The binder in this run, a 64-residue minibinder, covered an exposed β-strand of its target and the largely hydrophobic helix faces on either side. The target was a possible transcriptional activator from Yoonia, or perhaps one domain of it.

Target sequence: MFQTYPKAWLDYYSGNGLIMSDPMVAWGFENAGIARWSELDDPAGVMHKAAEFGLAHGVVIVALSNDDRSICGFAKNTAEFTDTEIDELAENVAALHALTADLLRLDPETVAQLRKMSIMVTHPGS

Starting binder: QNNSEDDRVALFIRAREEDGKRRMPAVLIYKENGEVVAEPSFTKEKIELTPEQEEVLKNMLGLR

Computed backbone of the complex, before any changes:
């Protein structure tokens, strides 16, 4: 019996461009705070597919400051994230958001790679 | 206590507006051999993390 294949799931996710259909991502652009997967519609079946890889539970956590937004989606195998686990994740999301505020100090090649990612998921010049 | 031995993955998107355009760099984060690894969602090249970023990501994935 297969328990969990987290790397294989991520390879499938990236290889099939599921970020474009992921309900955590859609929610994260419209909201701040926390939502469990059970609170989200999944019309493209992204969460259902994650469960086939053993990742049946998840939560999205969003940190927002000024016009900067960090959207962190988490998935795991064992059980729903507890309230204590979510509180800890939220503190870590806020910390990561602060630690990544200085993206403009990245070397030009890294910035160019990040911009290519953005162009693939957003409309330029909107 | 609640540091269960689960398998976790994370998606991290840092979205901001730059020159009238929205940017959403996206990074996939997983555990490999007891260490945290971060990869852009469209390549397989691992991202270099600062020690502080690595520590936060370890905590997020339950590595302590």
């Amino acid at each position: 019996m297969f328990q969990t294949y987290p790397k294989a799931w991520l390879d499938y996710y990236s290889g099939n461009g599921l970020i474009m259909s992921d309900p955590m991502v859609a929610w994260g652009f419209e909201n701040a705070g926390i939502a469990r997967w059970s609170e989200l519609d999944d019309p493209a079946g992204v969460m259902h597919k994650a469960a086939e890889f053993g990742l049946a539970h998840g939560v999205v956590i969003v940190a927002l400051s000024n016009d900067d937004r960090s959207i962190c989606g988490f998935a795991k195998n064992t059980a729903e994230f507890t309230d204590t686990e979510i509180d800890e994740l939220a503190e870590n999301v806020a910390a990561l958001h602060a630690l990544t505020a200085d993206l403009l100090r990245l070397d030009p090649e890294t910035v160019a790679q990040l911009r290519k990612m953005s162009i693939m998921v957003t409309h330029p010049g909107s | 206590q609640n540091n269960s031995e689960d398998d976790r993955v994370a998606l991290f998107i840092r979205a901001r507006e730059e020159d009238g355009k929205r940017r959403m760099p996206a990074v996939l984060i997983y555990k490999e051999n007891g260490e945290v690894v971060a990869e852009p969602s469209f390549t397989k090249e691992k991202i270099e993390l600062t020690p502080e970023q690595e520590e936060v990501l370890k905590n997020m994935l339950g590595l302590r």

The structures and outcomes here are model predictions, untested by experiment. The binder's first strand paired with the target's strand, while its second strand and its helix lay against the flanks. Each candidate was made from the parent sequence, the best design up to that point, and compared with it. Edited positions always belong to the binder.

## Candidate 1

R to N at position 14, R to A at 16 and N to F at 59 ranked far lower, with no reliable binding pose. On the first strand, R14 had formed a salt bridge with target D68 and hydrogen bonds to H97 and T100. Asparagine, short and neutral, probably could not replace it.

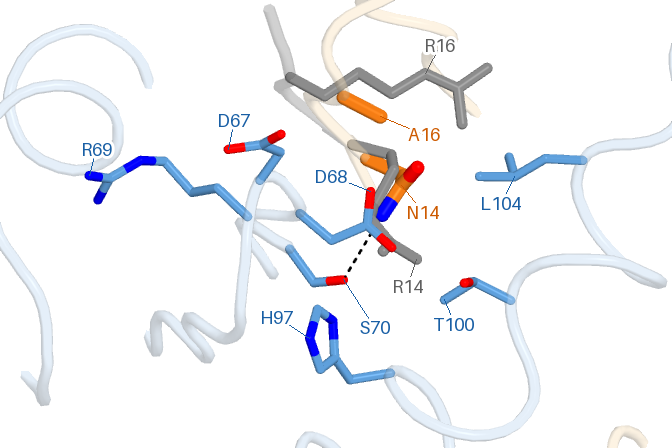
R to N at 14 and R to A at 16 near target D68, H97, T100 and L104, with old side chains gray, new ones orange and target residues blue. Each close-up shows one of several predicted models, with close polar atoms joined by dashes; a bond that most other predictions lack is treated as absent in the text.

## Candidate 2

L to K at position 11, R to E at 16 and E to N at 52 were predicted to impair binding severely. The first two sat on the pairing strand, where R16 had touched target L104; helix residue E52 had touched target L99. Without a dependable pose, the cause stayed unclear.

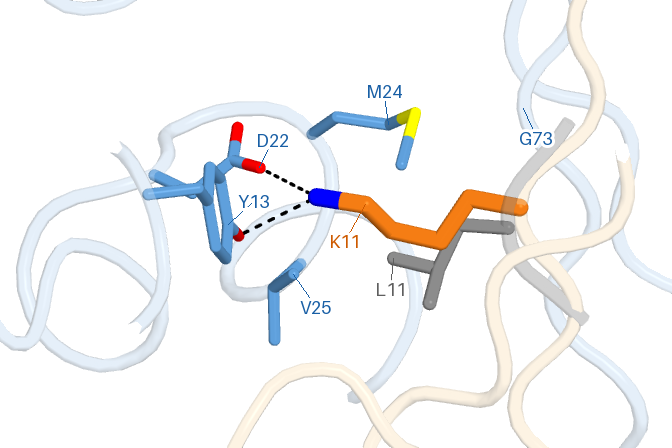
L to K at 11 near target Y13, D22 and G73.

## Candidate 3

R to I at position 22, S to D at 41 and E to F at 52 ranked much lower and could not be placed confidently. R22 and S41 had only grazed the target. Shortening or removing a contact could scarcely explain so much, although E52's contact with target L99 may have mattered.

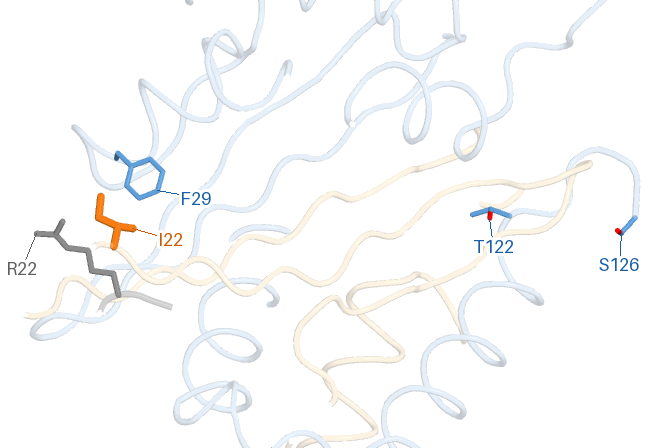
R to I at 22 near target F29 and T122.

## Candidate 4

L to V at position 11, V to E at 27 and L to P at 28 were predicted to be strongly deleterious, leaving the pose uncertain. L28 had rested on target L10 and Y13. Proline lacks a backbone NH and may have disrupted the binder's second strand.

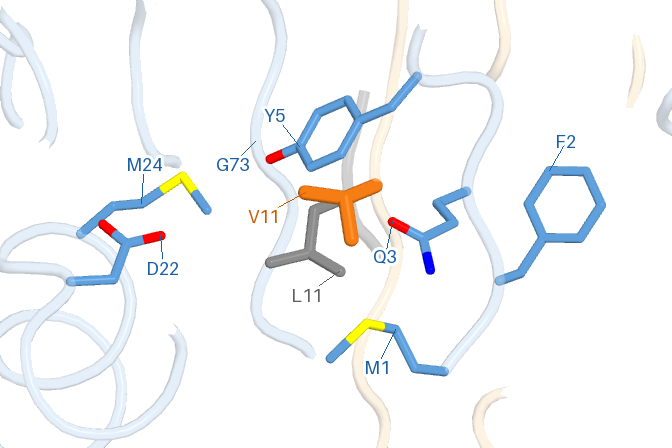
L to V at 11 near target D22, M24 and G73.

## Candidate 5

M to F at position 24, E to K at 54 and M to L at 60 ranked lower. From the helix, M60 had reached target F74, L89, N92, V93 and L96. Leucine kept only F74 and N92, suggesting that this hollow suited a longer, flexible chain. F24 also lost a hydrogen bond to target S118.

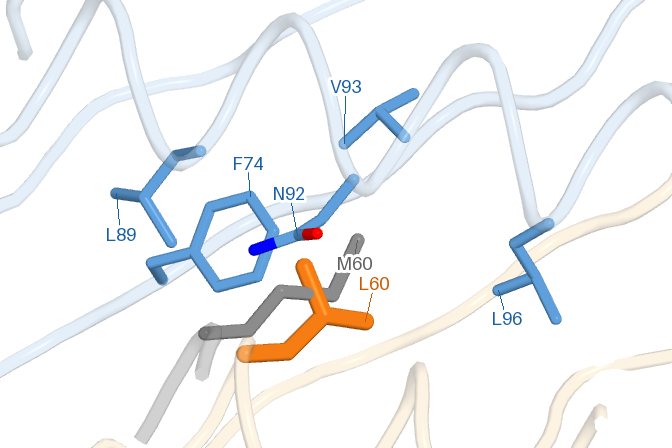
M to L at 60 near target F74, L89, N92, V93 and L96.

## Candidate 6

K to R at position 21, P to V at 25 and S to Y at 41 were predicted to improve binding, and became part of the parent sequence. Valine, a good strand residue, met target L103 and L104, where proline had met L114 and M117. The loop tyrosine spread over target Y13, S14 and I19. Either change could have helped; R21 made no lasting contact.

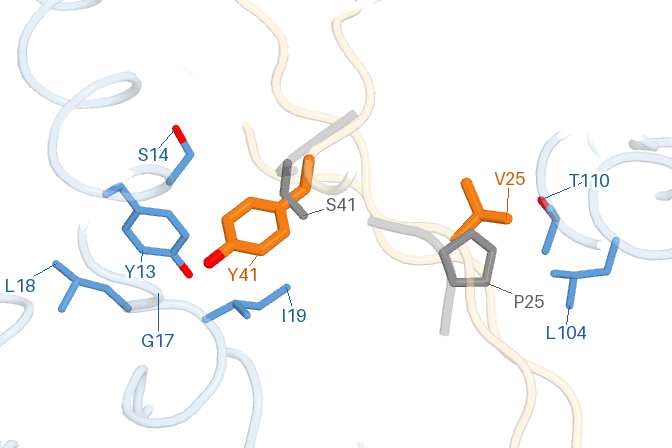
P to V at 25 and S to Y at 41 with target Y13, S14, I19 and L104.

## Candidate 7

I to Q at position 13, L to I at 28 and N to E at 59 were predicted to diminish binding. Glutamine preserved the backbone pairing but lost isoleucine's packing against target I19 and I71, plausibly a poor trade in a hydrophobic patch. Contacts at the other two positions held.

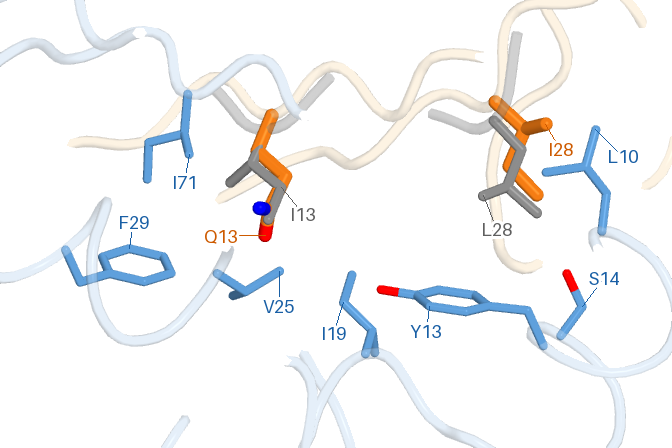
I to Q at 13 and L to I at 28 with target L10, I19, V25 and I71.

## Candidate 8

D to T at position 7, L to N at 11 and M to R at 60 ranked far lower, with no trustworthy pose. Arginine would have brought a charge into the greasy hollow around target F74 and L96, a likely cost, though the other edits also altered residues with backbone bonds to the target.

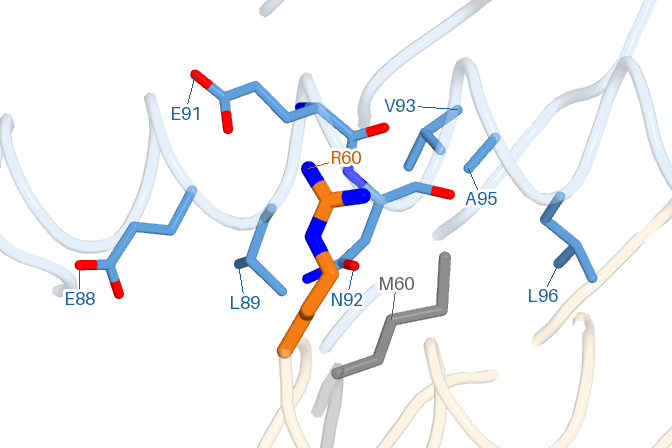
M to R at 60, laid onto the earlier design's pose, near target L89, V93 and L96.

## Candidate 9

V to E at position 25, I to Q at 29 and E to I at 45 were predicted to impair binding greatly. No convincing complex emerged. V25 had packed against target L103 and L104, which would offer a carboxylate little; the other two residues had made little or no contact.

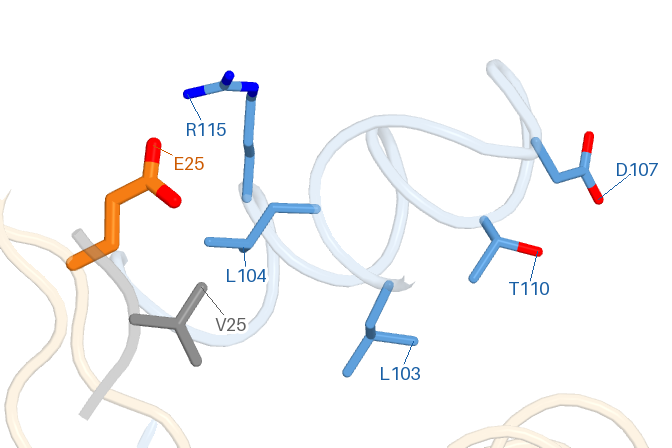
V to E at 25 near target L103 and L104.

## Candidate 10

D to G at position 7, Y to W at 30 and Q to I at 53 ranked higher, and all were carried forward. Glycine gave up the loop's hydrogen bonds to target N77, but binder D6 gained one. W30 kept the contacts with target K7 and L10, while I53 replaced a hydrogen bond to target L99 with hydrophobic packing. Their separate shares were unknown.

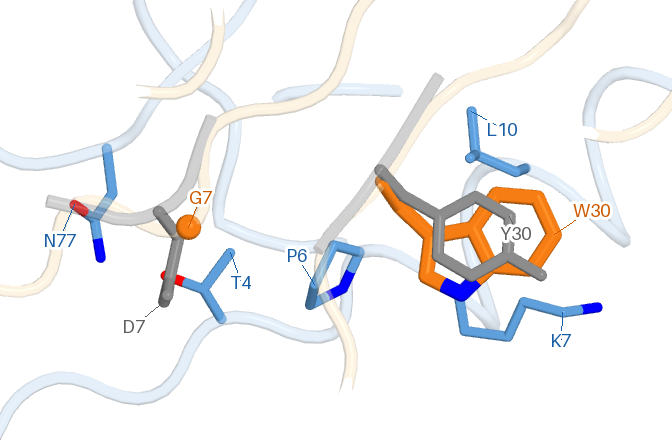
D to G at 7 and Y to W at 30 with target K7, L10 and N77.

## Candidate 11

L to D at position 11, F to Y at 12 and T to E at 50 were predicted to be deleterious. Both strand edits added hydrogen bonds, D11 to target Y13 and Y12 to target S70 and T100. However, the aspartate sat near the like charge of target D22, and burying polar groups may have cost more than the bonds returned.

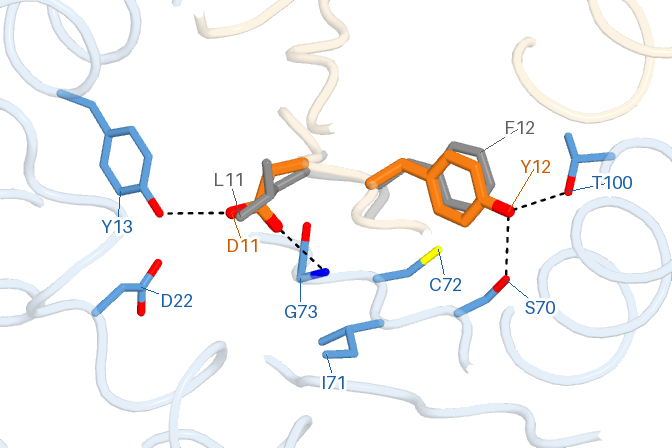
F to Y at 12 and L to D at 11 with target Y13, D22, S70 and T100.

## Candidate 12

L to Q at position 28, W to T at 30 and I to V at 47 ranked lower. On the second strand, Q28 gained a hydrogen bond to target L10 but lost Y13, and T30 no longer reached target K7. Thinner hydrophobic cover of this helix was a plausible cause.

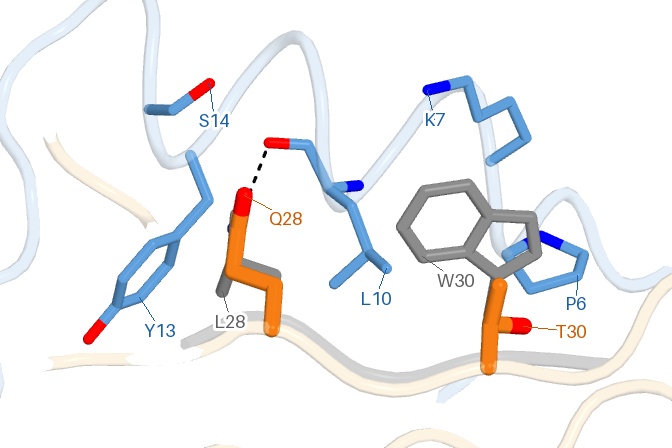
L to Q at 28 and W to T at 30 with target K7, L10 and Y13.

## Candidate 13

A to N at position 26, T to I at 50 and V to Y at 56 were predicted to diminish binding. Tyrosine reached target A95 and L99 but lost valine's contact with L96, perhaps being too bulky between the helices. N26 also put a polar group against target I19.

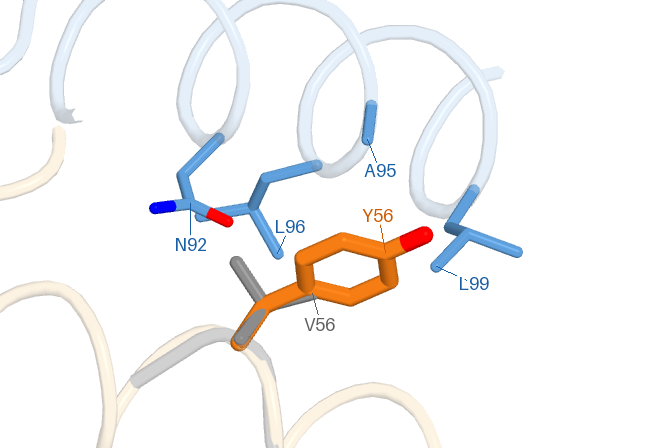
V to Y at 56 near target N92, A95, L96 and L99.

## Candidate 14

Y to V at position 41, T to S at 43 and E to K at 48, all in a loop, were predicted to be neutral and were not kept. Valine retained only target I19 among the tyrosine's contacts, so the ring's broad coverage appeared dispensable.

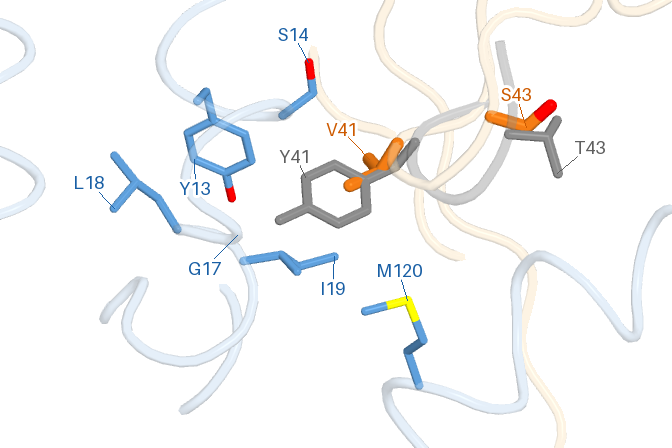
Y to V at 41 and T to S at 43 with target Y13, S14 and I19.

## Candidate 15

N to G at position 3, R to H at 22 and M to L at 24 ranked about level, leaving the parent sequence unchanged. Both second-strand residues lost their packing on target F29, which suggested that these contacts contributed little.

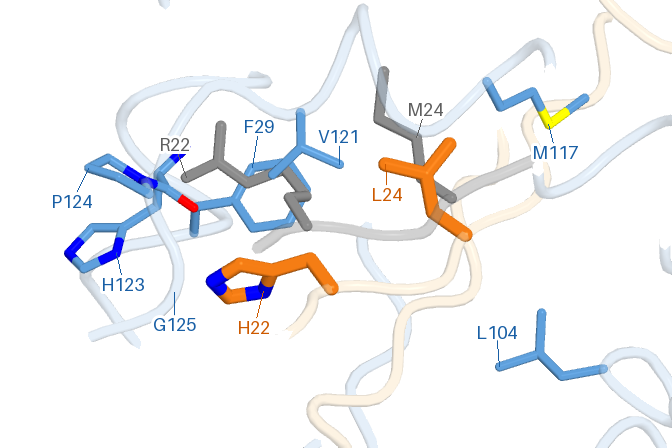
M to L at 24 and R to H at 22 with target F29, L104 and M117.

## Candidate 16

L to I at position 11, R to K at 14 and V to I at 36 were predicted to be neutral and were set aside. Lysine preserved the salt bridge to target D68 and hydrogen bonded to S70, H97 and T100, apparently standing in well for arginine. I11 packed on target Y13 and I19.

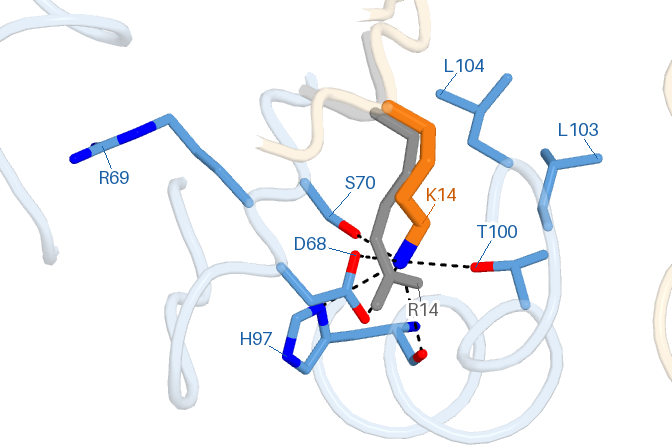
R to K at 14 with target D68, S70, H97 and T100.

## Candidate 17

S to D at position 4, R to K at 14 and P to S at 40 were predicted to boost binding and were adopted. K14 made the same contacts as in the previous, neutral candidate, so the gain may have come from elsewhere. On the third strand, S40 added a hydrogen bond to the backbone of target S118. Binder E39 also gained a salt bridge with target K7, while D4 made no stable contact.

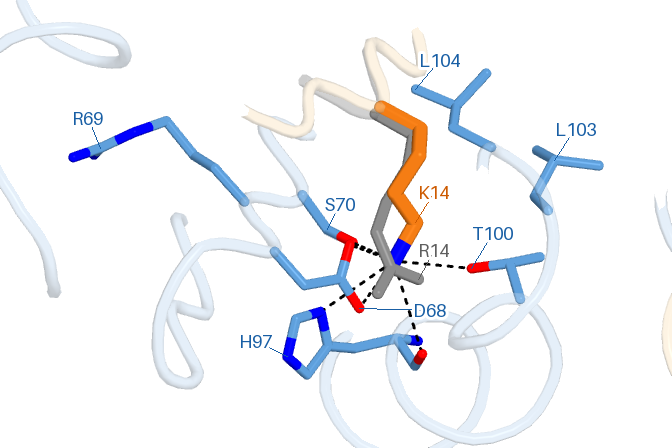
R to K at 14 among target D68, H97, T100 and L104.

## The resulting design

Candidate 17 was the best overall and ranked far higher than the start, with a confidently predicted interface. It combined the edits of candidates 6, 10 and 17.

Final binder: QNNDEDGRVALFIKAREEDGRRRMVAVLIWKENGEVVAESYFTKEKIELTPEIEEVLKNMLGLR

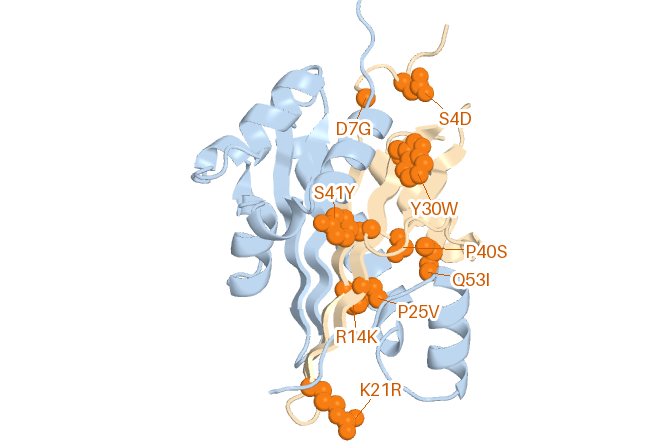
The whole final complex, with the target pale blue, the binder pale orange and side chains that differ from the start as orange spheres.

Since edits always came in threes, the lessons for single positions are inferences. The predictions favored a binder strand paired through positions 9, 11, 13 and 15 with target A75, G73, I71 and R69. Along it, they favored leucine or isoleucine at 11, phenylalanine at 12, isoleucine at 13, and a long, positive side chain at 14 to meet target D68.

On the flanks, the preferred residues were mostly hydrophobic: valine at 25 against target L103, leucine at 28 and an aromatic ring at 30 over target L10, compact valine at 56 against target L96, and methionine at 60 reaching target F74 and L89. The predictions argued against polar or charged replacements at these packing sites, even ones that add hydrogen bonds, and against proline at 28 or a bulky ring at 56.